Researcher: The target is an HPr family phosphocarrier protein from Pseudoclavibacter alba. Its site spans helices and nearby loops, mixing hydrophobic side chains with arginines.

Target: MFPELPPRENAERAVRIGDPAGIHLRVAAELAAIAERSGCEVTLNECELRRAIRIVALGIRHGDVVTLRVCGPRAEGVLEELRHVLEGER

Starting binder: MPEIEREIEEAVRLVEEFIRNNLRDYFSKDEIKFLIKLVREAKEEPDFFKLLLKLLEQVKEEIAKSGKNSEEVIEKIEELYRLVAKLEERSER

This is the structural model for those sequences.
Amino acid sequence: MFPELPPRENAERAVRIGDPAGIHLRVAAELAAIAERSGCEVTLNECELRRAIRIVALGIRHGDVVTLRVCGPRAEGVLEELRHVLEGER
Amino acid sequence: MPEIEREIEEAVRLVEEFIRNNLRDYFSKDEIKFLIKLVREAKEEPDFFKLLLKLLEQVKEEIAKSGKNSEEVIEKIEELYRLVAKLEERSER
Repeated sequence: MFPELPPRENAERAVRIGDPAGIHLRVAAELAAIAERSGCEVTLNECELRRAIRIVALGIRHGDVVTLRVCGPRAEGVLEELRHVLEGER
Repeated sequence: MPEIEREIEEAVRLVEEFIRNNLRDYFSKDEIKFLIKLVREAKEEPDFFKLLLKLLEQVKEEIAKSGKNSEEVIEKIEELYRLVAKLEERSER
């Protein structure tokens, strides 16, 4: 799975939060799981997703626009996966 | 040991015990593991008590909107919230 890591890729996008309850605990758990599986560094509004307690504490609401940044292997694909969770119903 | 560390350790113990023993009807096993992880992450932050109280607020909200008979668990988490807030007061000066 990791014979040699490719160079770091960067992907960034503004994402509008679609869940009526915002980024609540269940969404944060799903985002954290995706980020962990990916091996990428992920931030939401400069908060690292592996420090998910900060994400939960921000109180991000439905309709808020957040900046999603992904750095690592296959960053565009990981970003799209995370964006799908943030914008839509799971 | 310094008083603030004792207060932090007590808050972690109380909140983790609550999560493990009271949330099965409202959260999956994986979600409970995630909640425990959040408590441990908060322990490493300078604003630990603020983060922990925010976490408890969100847990209470999820329980309340579940539609299940939750009066007892809501009472428990409200009492826990007050205990953690009191620990925060004692740790600050």

Modeller: All structures and outcomes here come from prediction, so real binding may differ.

Researcher: Binder Asp47 forms a salt bridge with target Arg54. Is D47R likely to gain or lose affinity against the start, our initial reference?

Modeller: Likely neither. The arginine finds no steady partner, so that bridge seems dispensable.

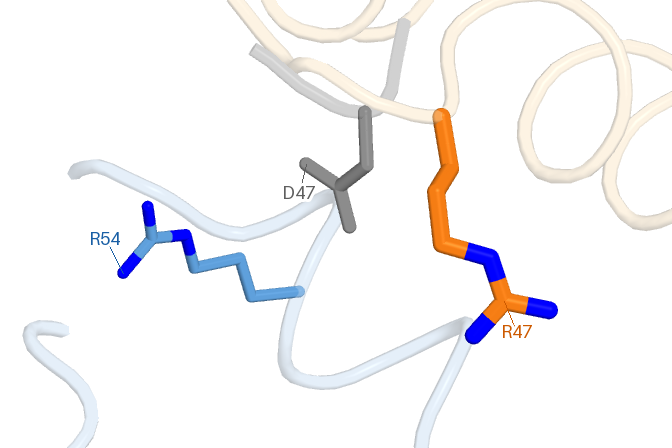
D47R beside target Arg54, with the old side chain gray, the new orange and target residues blue. Each close-up shows one of several predicted models, with close polar atoms joined by dashes; the text goes by what most predictions agree on, which may be fewer bonds.

Researcher: Take E31L/F34Y/E41F/K54E. Binder Glu31 pairs with target Arg26, and Phe34 rests on target Ala28, Ala29 and Ala52. Glu41 hydrogen-bonds to the target's Ala52 and Ile53 backbone, and Lys54 touches target Ala57. Would dropping this mutant mean missing a better binder?

Modeller: No, predicted binding declines. Tyr34 adds a hydrogen bond to target Ala28, but Leu31 cannot form the salt bridge and Phe41 loses the backbone bonds. Those losses may outweigh the gain, though no mutation is isolated.

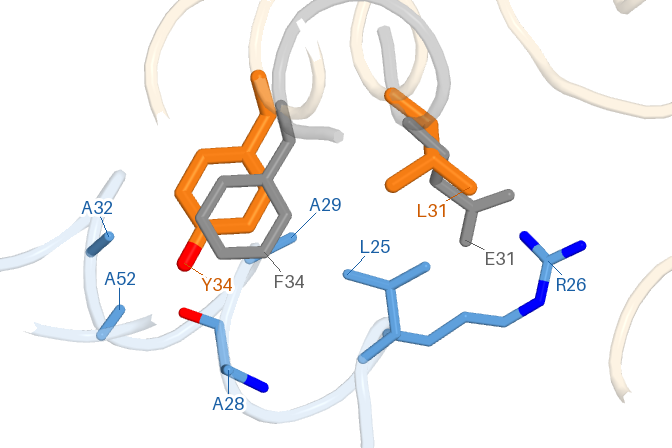
F34Y and E31L near target Leu25, Arg26, Ala28 and Ala29.

Researcher: Is F34W, over those same target alanines, a downgrade?

Modeller: No, it is predicted to be a lateral move. Tryptophan keeps target Ala28 and Ala29 and trades Ala52 for Leu25. These small alanines apparently leave room for a larger ring.

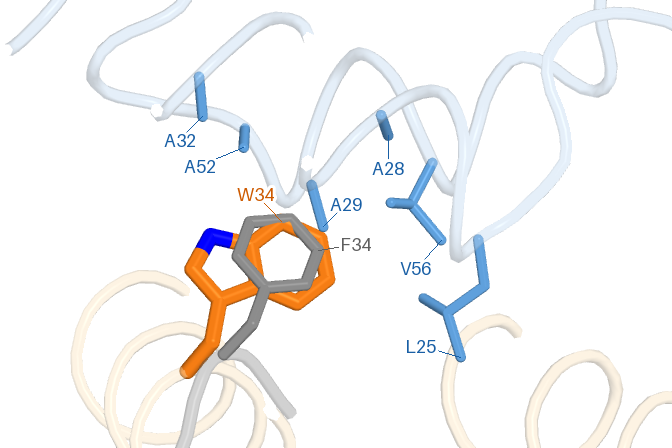
F34W with target Leu25, Ala28, Ala29 and Ala52.

Researcher: Binder Leu38 and Leu55 both touch target Ile53, and Leu38 also meets Ala52. Does L38N/L55R hold on as well?

Modeller: No, it is expected to hold far less well, and the model cannot place it reliably. Polar groups probably suit this hydrophobic patch poorly, though either mutation could be responsible.

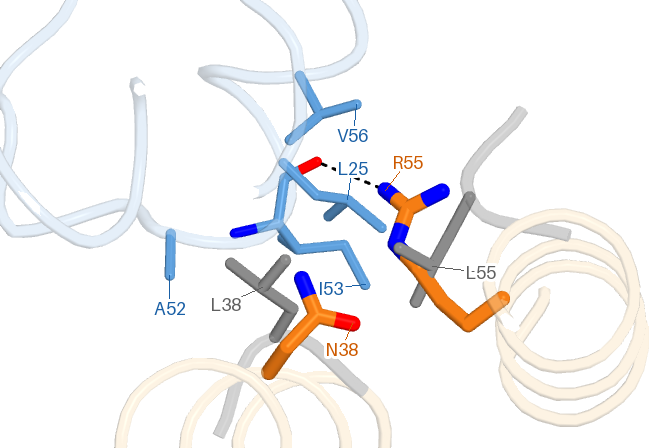
L38N and L55R near target Ala52 and Ile53.

Researcher: Assess E41Q/Q58A. Besides its backbone bonds, binder Glu41 leans on target Arg51 and Ile53. Binder Gln58 touches target Leu25 and hydrogen-bonds to the Val56 backbone.

Modeller: It is likely to gain affinity, and becomes the reference. Gln41 keeps those contacts and adds a bond to the target's Arg50 backbone, while Ala58 only grazes Leu25 and Val56. An amide can both donate and accept hydrogen bonds, which may help, but the credit belongs to the pair.

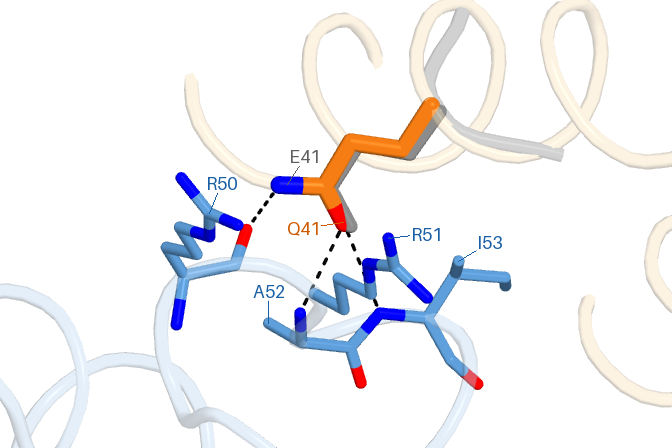
E41Q beside target Arg50, Arg51, Ala52 and Ile53.

Researcher: In E31D/E45D/I74L/E75R, binder Glu31 and Glu45 pair with target Arg26 and Arg54 respectively, while Ile74 and Glu75 have no steady target contact. Would skipping it cost us a better binder?

Modeller: No, predicted binding is about the same. Both aspartates keep their bridges, and Asp45 also reaches target Arg51, so shorter acids seem adequate.

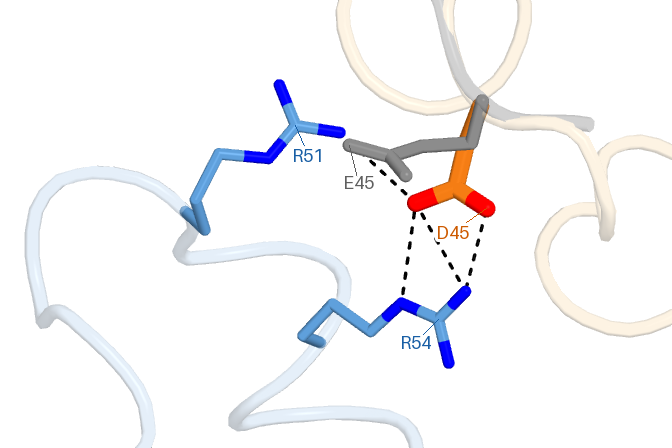
E45D with target Arg51 and Arg54.

Researcher: Binder Leu38 sits against target Ala52 and Ile53. Should L38F count as a downgrade?

Modeller: Yes, a large one in the prediction. The ring keeps target Ile53 but exchanges Ala52 for Val56. This spot probably needs leucine's shape as well as its hydrophobicity.

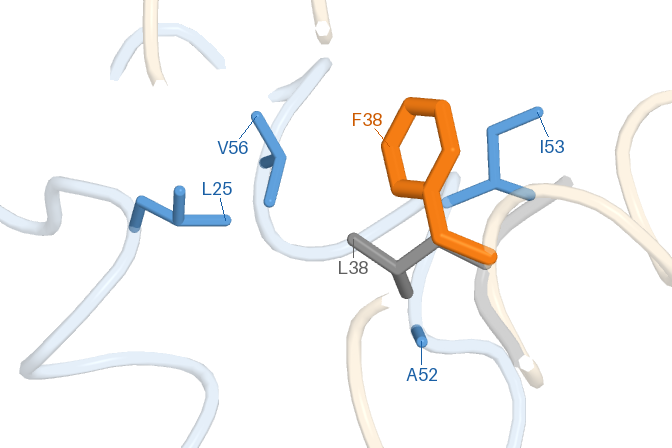
L38F among target Leu25, Ala52, Ile53 and Val56.

Researcher: Binder Glu62 hydrogen-bonds to target His24 and pairs with Arg26. Does E62T still hold on?

Modeller: Yes, about as well in the model. Threonine merely brushes target Leu25 and Arg26, so the glutamate's bonds appear to add little net benefit.

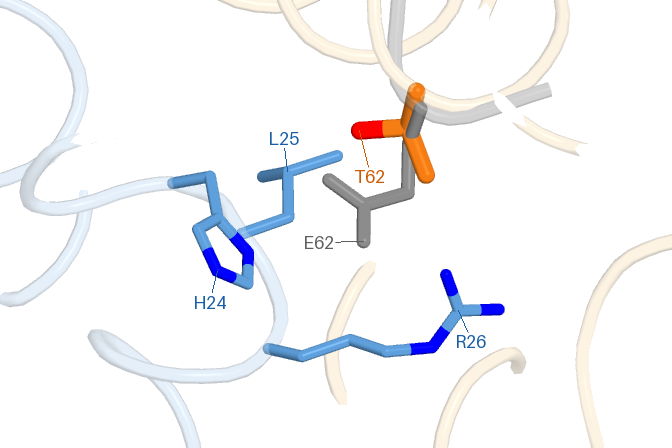
E62T near target His24, Leu25 and Arg26.

Researcher: Binder Ala58 lightly touches target Leu25 and Val56. Would A58Y gain or lose affinity?

Modeller: It is likely to lose a great deal. Tyrosine presses on both and bonds to the Leu25 backbone, but binder Tyr26, Phe27 and Glu31 lose their interactions with target Arg26. Its bulk may shift the binder.

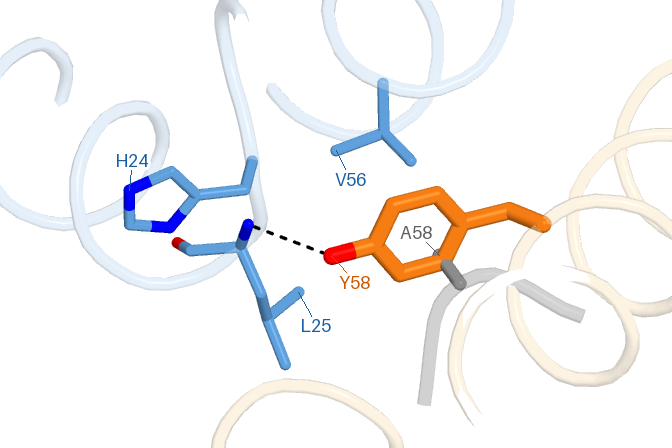
A58Y with target His24, Leu25 and Val56.

Researcher: Binder Leu56 has no steady target contact. Would leaving out L56I mean missing an improvement?

Modeller: No, expected binding is about the same. Isoleucine also stays off the target, which probably explains it.

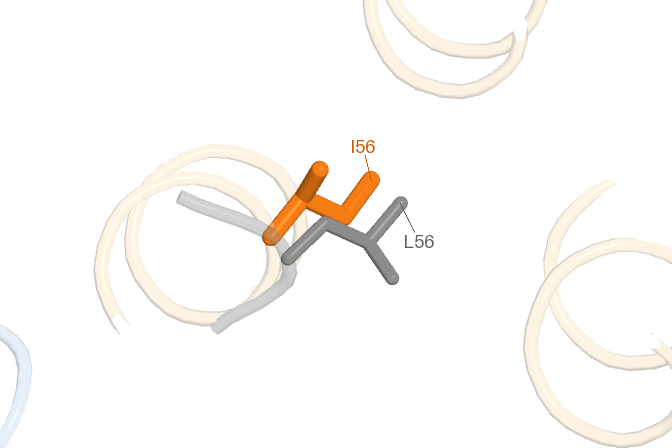
L56I, with no target residue close enough to draw.

Researcher: Binder Lys65 just reaches target Ala21. Is K65R a downgrade?

Modeller: No, it is a predicted upgrade and the new reference. Arginine lies against target Ala21 and His24, and binder Glu62 gains a bond to the target's Leu25 backbone. The broad, flat guanidinium group may cover this loop better.

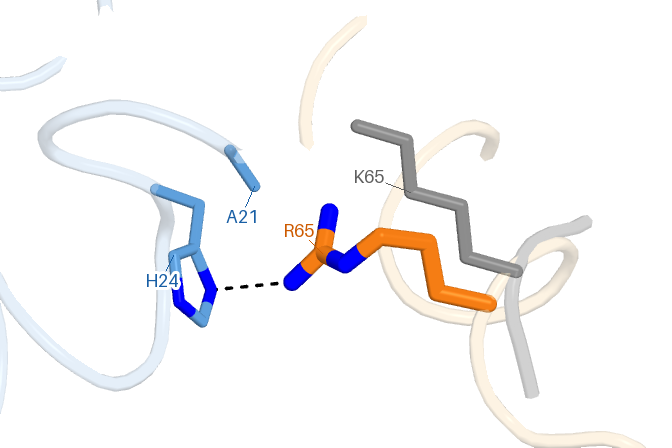
K65R beside target Ala21 and His24.

Researcher: Binder Phe34 now covers target Ala29 and Ala52, while Glu62 engages target His24, Leu25 and Arg26. Does F34G/E62D hold on as well?

Modeller: No, far less well by prediction. Gly34 loses its contacts, and Asp62 keeps only target Arg26. Since threonine was tolerated at 62, I suspect glycine, which removes the ring and can destabilize a helix.

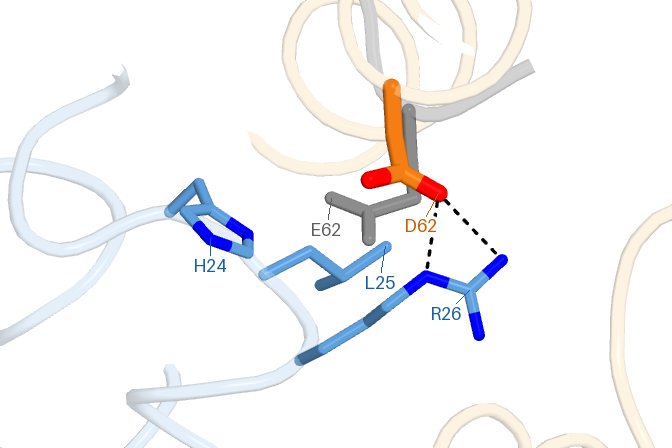
E62D near target His24, Leu25 and Arg26.

Researcher: Assess F34Y/L35N/K54R/A58V. Binder Phe34 covers those same alanines, Leu35 and Ala58 touch target Leu25, and Lys54 meets target Ala57.

Modeller: It is likely to lose much affinity. Arg54 of the binder adds a bond to the target's Ala57 backbone and Val58 reaches target Val56, but Tyr34 keeps only Ala29 and Asn35 scarcely meets Leu25. Disturbed hydrophobic packing is plausible, with no single culprit established.

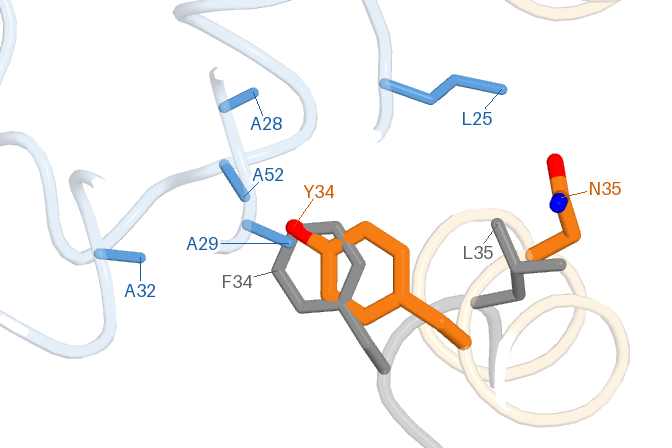
F34Y and L35N near target Leu25, Ala29 and Ala52.

Researcher: Binder Lys37 grazes target Glu36, and binder Leu51 rests on target Ile53 and Arg54. Would dropping K37Y/L51V forfeit a better binder?

Modeller: No, modelled binding declines. Tyr37 bonds to the target's Arg50 backbone, while Val51 keeps Ile53 and swaps Arg54 for Ala57. The shorter valine may fit less snugly, but the contacts don't settle it.

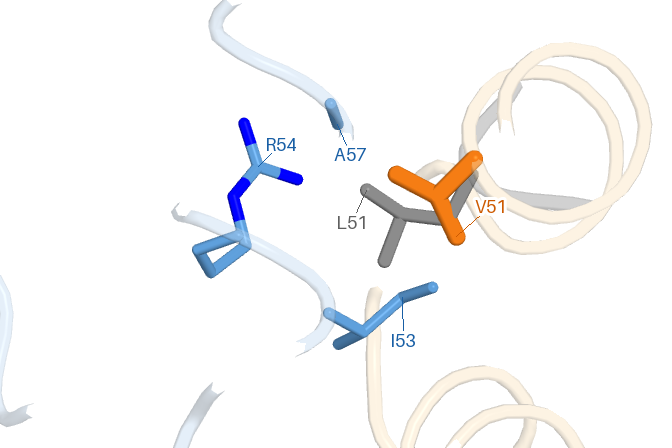
L51V with target Ile53, Arg54 and Ala57.

Researcher: In V12A/V15A/E45D/R93Q, only binder Glu45 has steady target contacts, bridging to Arg51 and Arg54. Is this a downgrade?

Modeller: No, it is a predicted upgrade and becomes the reference. Asp45 keeps target Arg54, while binder Glu44 takes up target Arg51 and the Gln41 backbone bonds to it too. The other mutations stay off the target. A subtle repositioning may help, but none can be credited alone.

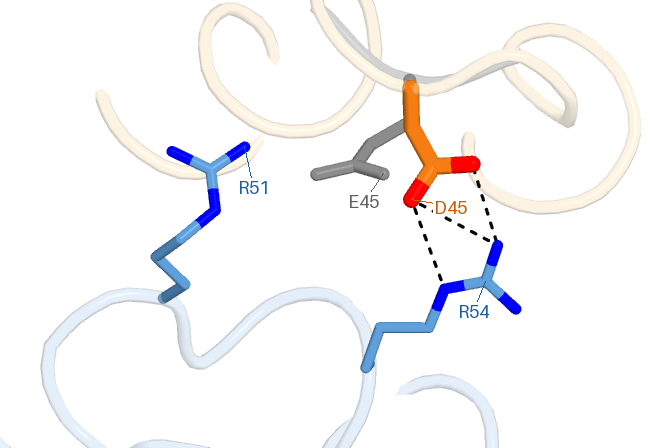
E45D alongside target Arg51 and Arg54.

Researcher: Binder Phe34 now spans target Ala28, Ala29, Ala32 and Ala52, and Glu44 pairs with target Arg51. Does F34I/E44Q hold on as well?

Modeller: No, it is expected to hold far less well. Ile34 touches only target Ala33, Gln44 loses the bridge, and Gln41 loses target Arg50 and Arg51. Removing the ring, the charge or both could be the cause.

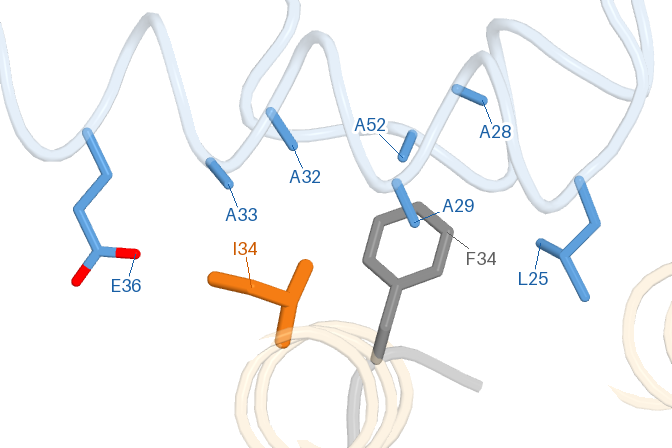
F34I near target Ala28, Ala29, Ala32, Ala33 and Ala52.

Researcher: Which design comes out best?

Modeller: The one carrying V12A/V15A/E41Q/E45D/Q58A/K65R/R93Q. It is predicted to bind far better than the start, and the model is confident in its interface.

Final binder: MPEIEREIEEAARLAEEFIRNNLRDYFSKDEIKFLIKLVRQAKEDPDFFKLLLKLLEAVKEEIARSGKNSEEVIEKIEELYRLVAKLEERSEQ

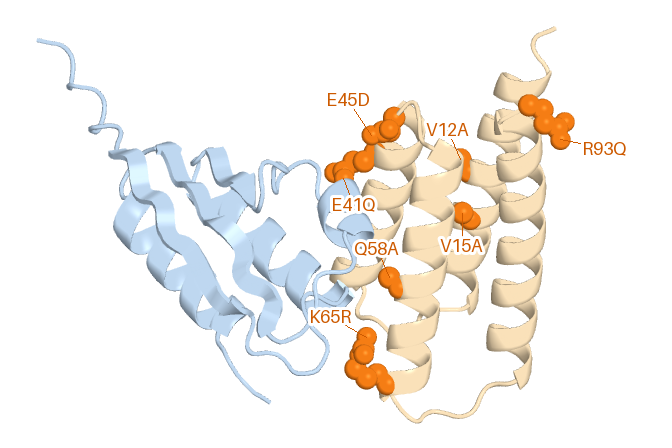
The final complex, target pale blue and binder pale orange, with side chains that differ from the start as orange spheres.

Researcher: What does this target want from a binder?

Modeller: The predictions favor a well-fitted hydrophobic center: binder Leu38 and Leu51 on target Ile53, Leu35 and a small Ala58 by target Leu25, and phenylalanine or tryptophan at 34 over the target's alanines. Around it, they favor binder Gln41 bonding to the target backbone at Arg50 through Ile53, and Arg65 against target Ala21 and His24. Acids at binder 31, 44 and 45 complement the target's arginines, while those at 47 and 62 appear individually replaceable.

They disfavor aromatic bulk at binder 38 or 58, even when it makes new contacts. With less certainty, since these mutations came in groups, they also argue against losing the ring at 34 or putting polar side chains at 35, 38 or 55.